The target is a thioesterase superfamily protein from Pseudomonadota.

Target sequence: MRPLWPSIGRPNLGRCVEHPCMTDPDPSDFAWDYPAPFTLSVSPEAGDIDGLNHTNNAVYVRWCDRIGWAHSEALGLCLADWQRLDRAVAIRRGEYDYLLPSFAGDDLLLGTWITGSDGRLTMQRSFQLIRPRQLVTVMRGRWDLVSIELSSGRPRRMPPEFVNVYHPALVQTAAANASGRG

Starting minibinder sequence: RDLLALFRYTDANGESRINKGAFPESELRKLGLTEDDLADEDVAARFAAWWLLGLDPAEITVEDVRRYRR

The two are predicted to dock like this:
Amino acid sequence: MRPLWPSIGRPNLGRCVEHPCMTDPDPSDFAWDYPAPFTLSVSPEAGDIDGLNHTNNAVYVRWCDRIGWAHSEALGLCLADWQRLDRAVAIRRGEYDYLLPSFAGDDLLLGTWITGSDGRLTMQRSFQLIRPRQLVTVMRGRWDLVSIELSSGRPRRMPPEFVNVYHPALVQTAAANASGRG
Amino acid sequence: RDLLALFRYTDANGESRINKGAFPESELRKLGLTEDDLADEDVAARFAAWWLLGLDPAEITVEDVRRYRR
Repeated sequence: MRPLWPSIGRPNLGRCVEHPCMTDPDPSDFAWDYPAPFTLSVSPEAGDIDGLNHTNNAVYVRWCDRIGWAHSEALGLCLADWQRLDRAVAIRRGEYDYLLPSFAGDDLLLGTWITGSDGRLTMQRSFQLIRPRQLVTVMRGRWDLVSIELSSGRPRRMPPEFVNVYHPALVQTAAANASGRG
Repeated sequence: RDLLALFRYTDANGESRINKGAFPESELRKLGLTEDDLADEDVAARFAAWWLLGLDPAEITVEDVRRYRR
């Protein structure tokens, strides 16, 4: 395998790129609430900034929606599967703690976990948004989710396809599986 | 240290995969990288070392990269 690195920043004049020095933090010290989050890089754009000159709180909710879809897709359930099965998990209640402001151009990392499921009708998804270089939490969120029939909007048991994907991904189950390896 | 732990997920088959969406696109561009380059875990580990620790990705040894990929 040919390394890509010789094609980047050669010769090196003491610094490859002008980047703030982040020499001290150990990445394992990120204060995630749970192990092994699924993550998404997000950055506020100018259009996300409200009249108070920081990220509008609604933007964080949109990012949570985005990562929820991306996580489901990574686990093996895409939108086409939801449509084919006539099932979705709908937000019954969302809670958000807005802890610190963020600003246009910030590099942020959003993490998500499936933190609850009865294996039949309900699930809980949790979120944590961090500034990874400063090791601080900007926002926390939690969704209470209910399985619904898309065609009617009525609550309906999760099909086996949902249970088989989401239940093993529960943070408690994933931790048990990882410890079994090692 | 496993710097790539922040960028991994377990797929439906139980296999560890790199989550390309966890990598900030604007920072990748500073190094002339695209998401396709992240398929090579050596590249991903060097980016993570640069982005999170401020280390020069060209000067990291093979042993360092192996350690960071774990």

None of these binders has been made or tested; their structures and binding effects are all predictions.

Our first mutant is D11->F/G21->V, and the modelled interaction gets weaker. In the starting binder, D11 on the first strand only grazes the target's A74, while G21, in a loop, hydrogen-bonds backbone to backbone with the target's S41. A branched valine may hinder that close approach, but the mutant has no reliable pose in which to check.

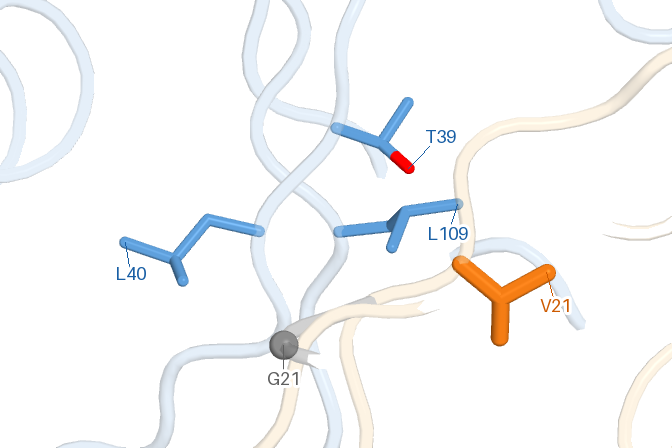
G21->V overlaid on the earlier pose by target T39, L40 and L109, with the old side chain gray, the new one orange and target residues blue. These views use one predicted model apiece and draw its polar contacts as dashes; the text follows the consensus of the predictions, so the two can differ.

R1->Q/G21->N/E27->T also weakens the modelled interaction. The binder's R1 forms a salt bridge with target D26, and its E27, on the second helix, forms one with target R133, though it also lies near the like-charged D107. Neutral replacements give up these bridges, and the loop glycine goes too. With the mutant's placement uncertain, any of these could be responsible.

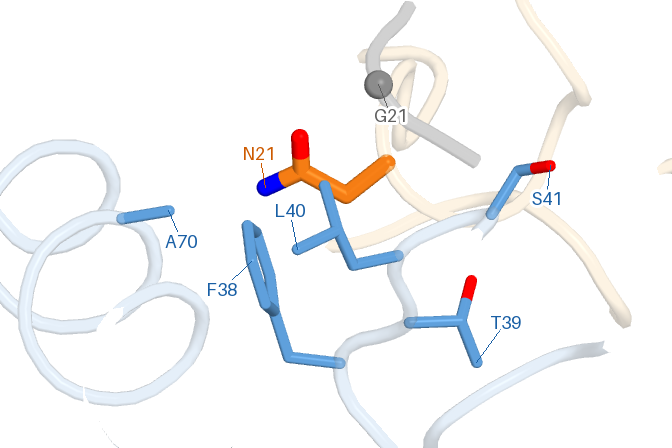
G21->N on the earlier pose, with target F38, T39, L40 and S41.

With A22->F/D37->L, we get a weaker modelled interaction. The binder's A22 rests against target T39, whereas D37, on its third helix, has no lasting contact. Phenylalanine may be too large for alanine's place in the loop, although no dependable complex emerges to show it.

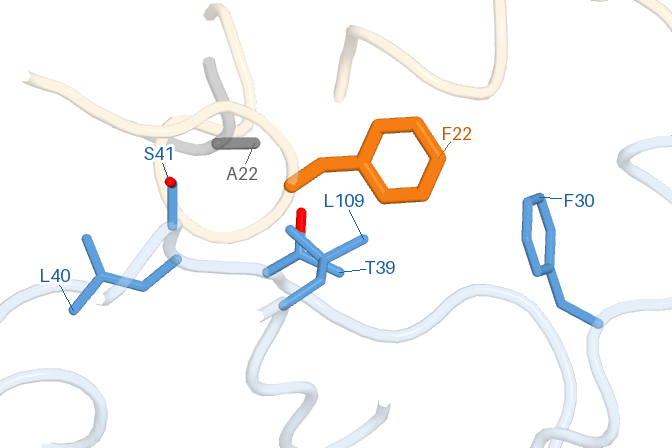
A22->F on the earlier pose, with target F30, T39 and L109.

Next comes W50->E/A58->K, and the modelled interaction weakens. The binder's W50, on the fourth helix, has no steady partner, and its loop residue A58 just brushes target W5. The mutant cannot be placed with confidence, and such thin contacts do not explain the loss.

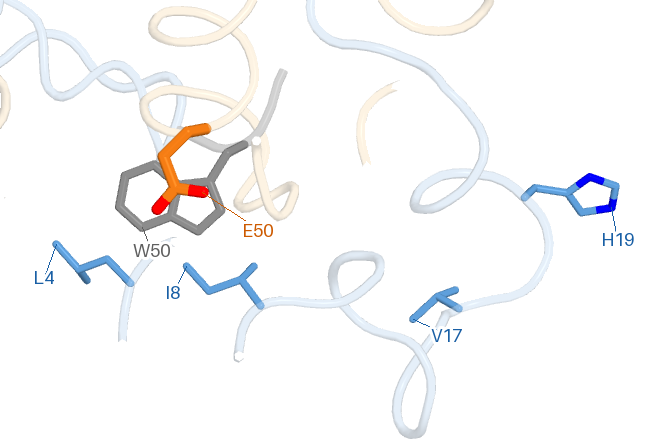
W50->E, with target L4, I8, V17 and H19.

The modelled interaction is also weaker for A22->V/G54->N. The binder's G54 is a loop residue without stable target contact, while valine adds bulk where A22 meets target T39. The pose is unresolved, but taken with the phenylalanine mutant, this suggests that larger hydrophobic groups suit position 22 poorly.

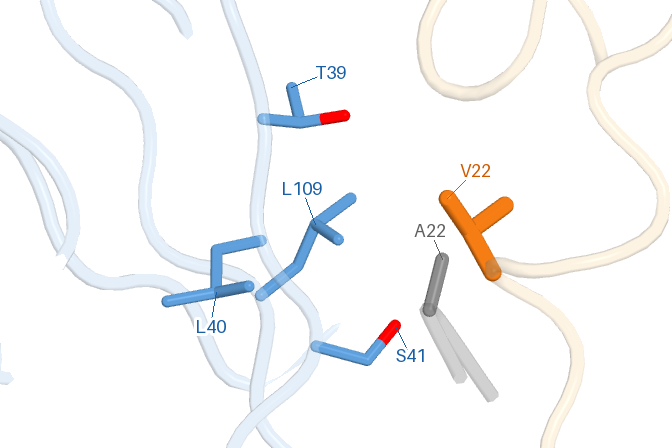
A22->V, with target T39, L40, S41 and L109.

With A22->S/R46->Y, the modelled interaction gets much stronger. The binder's S22 keeps alanine's packing against target T39 and adds hydrogen bonds to its backbone and side chain. On the fourth helix, Y46 lies against target W5, as the arginine did. The binder also shifts: its L6 trades a backbone hydrogen bond with target T39 for one with W32, its F7 meets target L109, and its L33 meets target P6. Its R1 loses the bridge to target D26, and its L31 leaves target W5.

A small hydroxyl group that satisfies polar atoms on a target strand is an attractive explanation, though the two mutations are not separated here. Both go forward, and this becomes the working design.

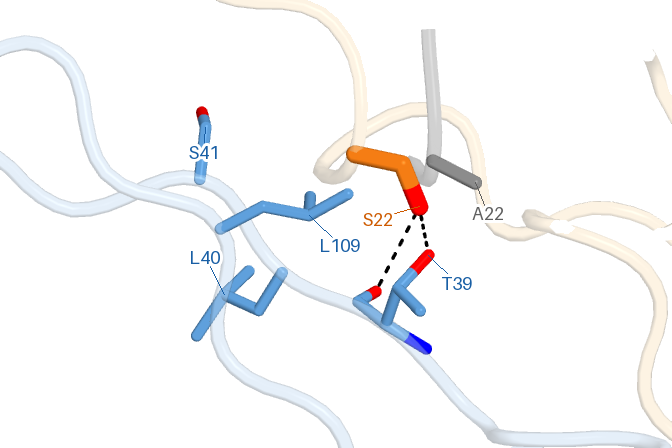
A22->S, with target T39, L40, S41 and L109.

Against that working design, D42->E/A58->L makes the modelled interaction much weaker. Neither binder position has a steady contact beforehand. Afterward, E42 on the fourth helix still has none, and L58 merely skims target P3. The pose moves, but these contacts leave the size of the loss unexplained.

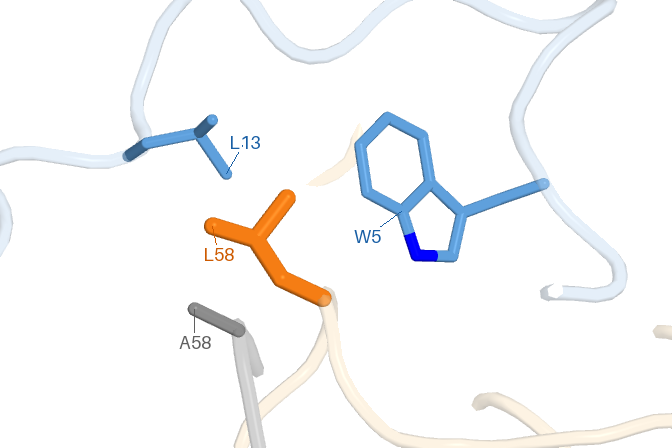
A58->L, with target W5 and L13.

W50->Y/A58->L gives a far weaker modelled interaction. The binder's position 50 loses its faint touch on target R133, and L58 finds no partner. As the pose shifts, binder L52 and L53 gain packing on target L109 and P132, but binder L6 lets go of target W32 and binder F7 leaves target L109. Those distant losses may outweigh the gains.

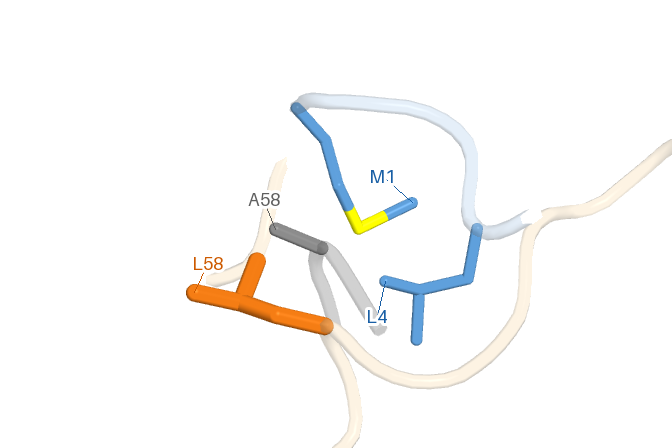
A58->L, with the old binder laid onto the new pose beside target M1 and L4.

For A5->F/A12->L, the modelled interaction weakens sharply. The binder's A5, on the first helix, lightly touches target P27 and P37, and its loop residue A12 sits against target V165. Larger side chains could crowd either site, though there is no trustworthy pose to confirm that.

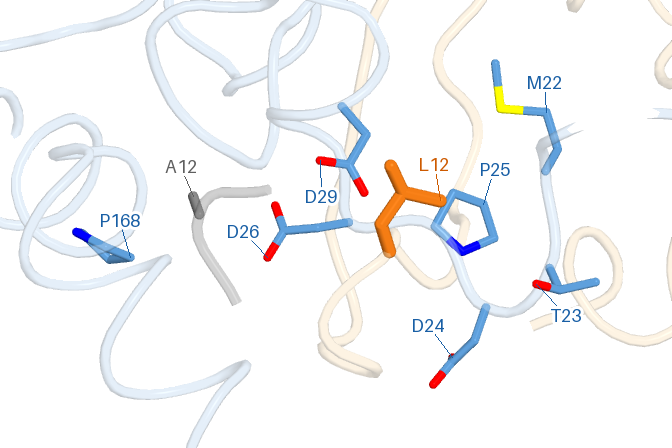
A12->L on the earlier pose, with target M22 through D26, D29 and P168.

Now take R1->L/L53->F/L55->I: the modelled interaction is much weaker. Binder L1 packs against target P27, which the arginine only grazed. Binder position 53, on the fourth helix, moves from target F30 to P25, and position 55 stays unengaged. In the shifted pose, binder L52 picks up target F30, but binder V62 and V65 come off target W5, and L33 comes off target P6. The new packing apparently does not repay what is lost.

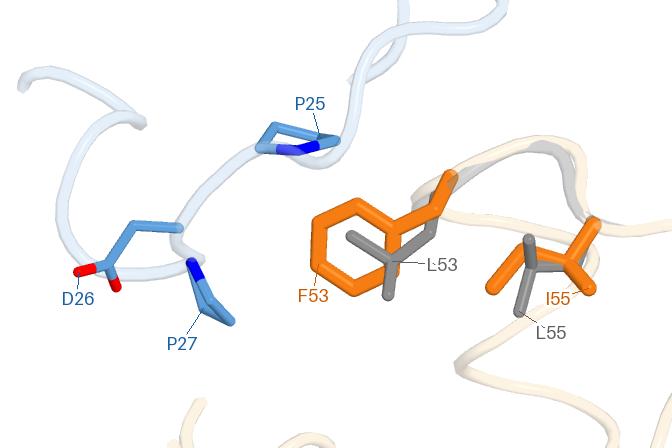
L53->F/L55->I, with the old binder laid onto the new pose beside target P25, D26 and P27.

W50->Y/T61->M leaves the modelled interaction far weaker. In the working design, W50 and the loop residue T61 make only glancing contact with target R133 and W5, respectively. The mutant has no convincing placement, so the cause stays open.

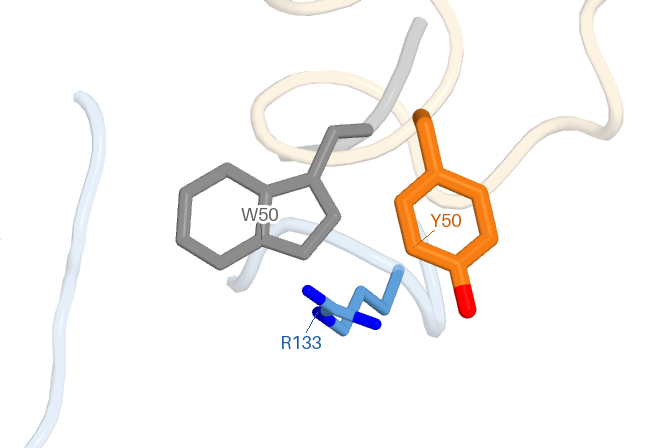
W50->Y on the earlier pose, with target R133.

L6->Y/K20->P/W50->Y makes the modelled interaction stronger. On the binder's first helix, L6 packed against target F30 and W32; Y6 instead lies against P27 and keeps the backbone hydrogen bond to W32. Aromatic rings often pair well with proline. Binder P20, like the lysine, has no steady contact, and Y50 still only grazes target R133. The pose adjusts so that binder P24 packs against target D107 and binder S26 hydrogen-bonds to it, while binder L33 leaves target P6.

Proline may stiffen the loop that runs along the target strand, but no single mutation can take the credit. All three enter the working design, including W50->Y, which we have just seen in two much weaker predictions.

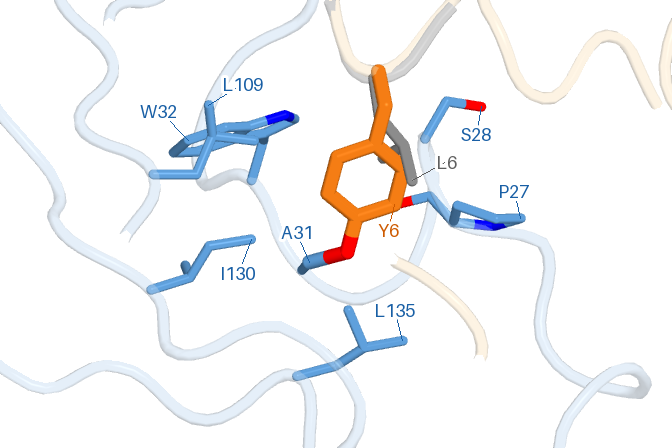
L6->Y, with target P27, W32, L109 and I130.

With Y6->L/S22->A, the modelled interaction gets much weaker. These reversions remove the binder's ring at target P27 and its hydroxyl at target T39, and the pose becomes uncertain. That supports the value of at least one of the two, without telling us which.

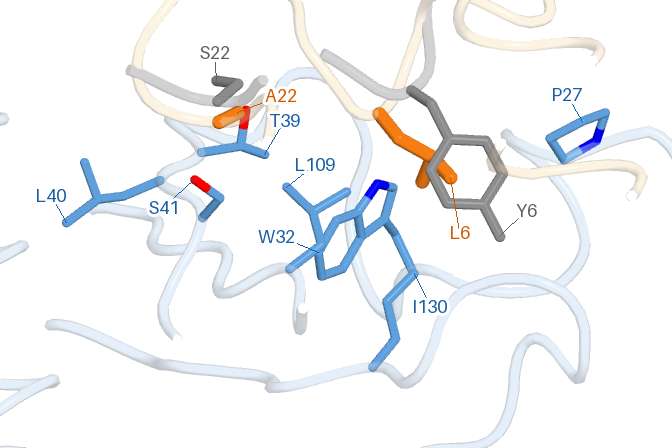
Y6->L/S22->A on the earlier pose, with target P27, W32, T39 and S41.

The modelled interaction weakens greatly with Y9->L/L55->V. The binder's strand residue Y9 packs against target F38 and A74, whereas its loop residue L55 hardly reaches target H19. Losing the aromatic packing seems the likelier cause, although the mutant cannot be positioned reliably.

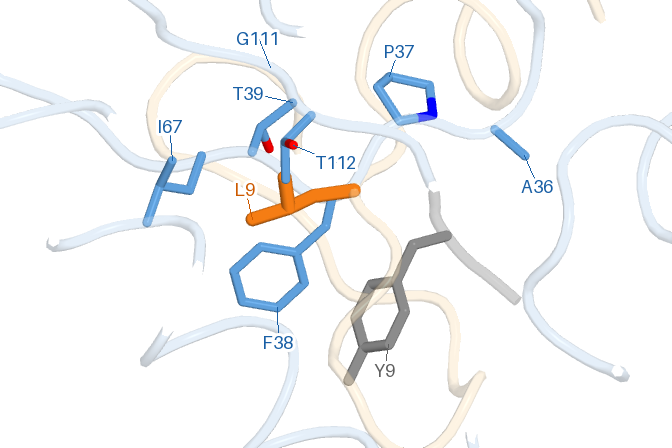
Y9->L on the earlier pose, with target P37, F38 and T39.

F7->Y/G21->Y/W51->H yields a much weaker modelled interaction. Binder Y21 keeps the backbone pairing with target S41 and even adds packing on F38, L40 and A70. But binder Y7 loses phenylalanine's contact with target L109. And where W51, on the fourth helix, covered target D107, L109 and P132, histidine offers only a hydrogen bond to D107. The binder shifts, its Y6 backbone bond moves from target W32 to T39, and its P24 and S26 leave target D107. Uncovering the hydrophobic L109 plausibly costs more than the new contacts return.

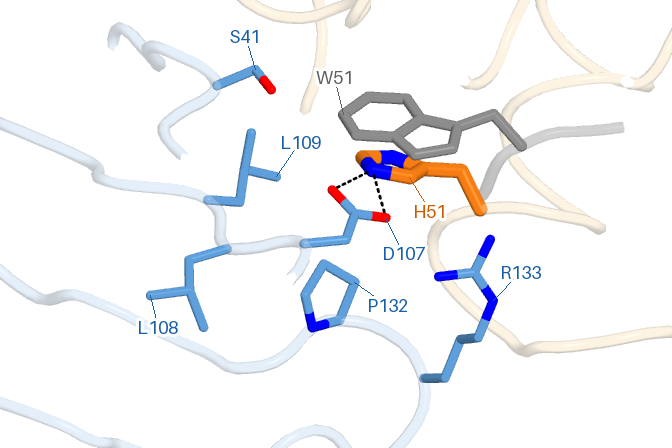
W51->H, with target D107, L109, P132 and R133.

For R1->Q/Y6->A/W51->Y, the modelled interaction is far weaker. Binder A6 keeps its backbone bond to target W32 but packs against F30 instead of P27. Binder Q1 takes up P27, where the arginine only brushed target D29. Binder Y51 holds target D107 and P132 but misses L109. Elsewhere, binder Y9 gains target L75 and Y50 bonds to target R133, while binder G21 loses a hydrogen bond to target S41, and P24 and S26 release target D107. The smaller side chains at 6 and 51 may fill this surface less well.

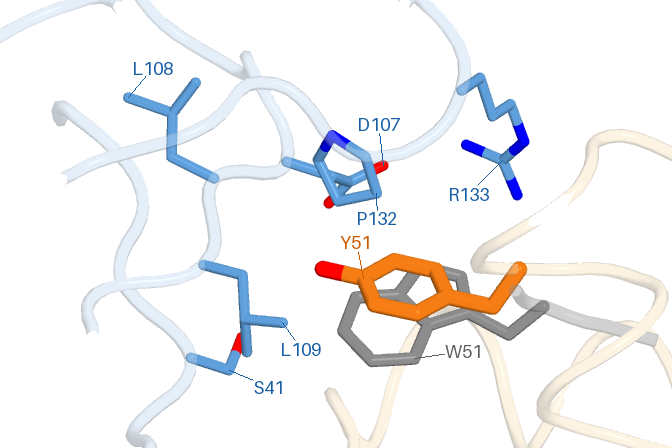
W51->Y, with target D107, L109, P132 and R133.

Y6->W/R8->Y/P24->L weakens the modelled interaction greatly. In the working design, Y6 meets target P27, the loop residue R8 skims target A36 and P37, and P24 nestles against target S41 and D107. Bulkier rings or a looser loop could spoil that fit, but no credible pose is available to decide.

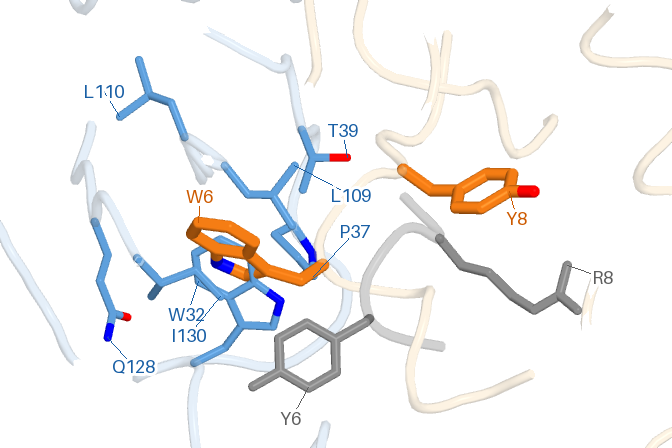
Y6->W/R8->Y on the earlier pose, with target W32, P37, T39 and L109.

The best design overall therefore carries L6->Y/K20->P/A22->S/R46->Y/W50->Y. Its modelled interaction is much stronger than the starting binder's, and its interface is predicted with confidence.

Final sequence: RDLLAYFRYTDANGESRINPGSFPESELRKLGLTEDDLADEDVAAYFAAYWLLGLDPAEITVEDVRRYRR

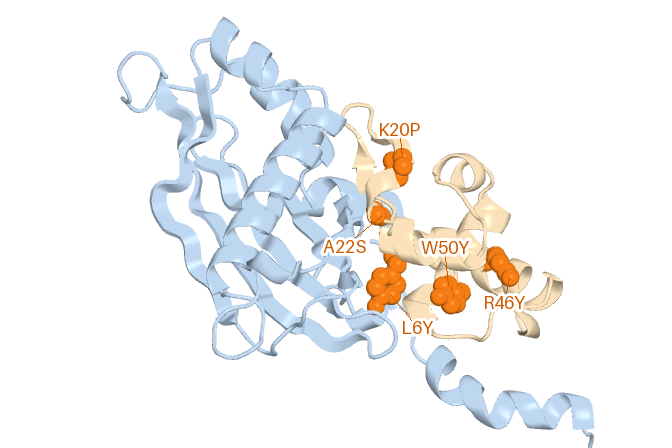
The whole final complex, with the target pale blue, the binder pale orange and side chains that differ from the start as orange spheres.

So what does this target want? The predictions favor a binder loop that follows the target strand from F38 to S41. Binder N19 packs against target F38 and bonds to the T39 backbone, a glycine at 21 pairs with target S41, and a small, polar serine at 22 hydrogen-bonds to target T39. Just beyond, the binder's proline at 24 and serine at 26 engage target D107.

Around that polar center, they favor aromatic and hydrophobic side chains: tyrosine at 6 against target P27, tyrosine at 9 against target F38 and A74, phenylalanine at 7 on target L109, and tryptophan at 51 across target D107, L109 and P132. The binder's leucine at 52 adds packing on target P132 and L135 and a backbone bond to R133.

The predictions disfavor mutants that replace the binder's G21, put larger hydrophobic groups at 22, shrink the aromatics at 6, 9 or 51, or add bulk at peripheral sites such as 58. Since every mutant changes several residues at once, each of these preferences remains an inference.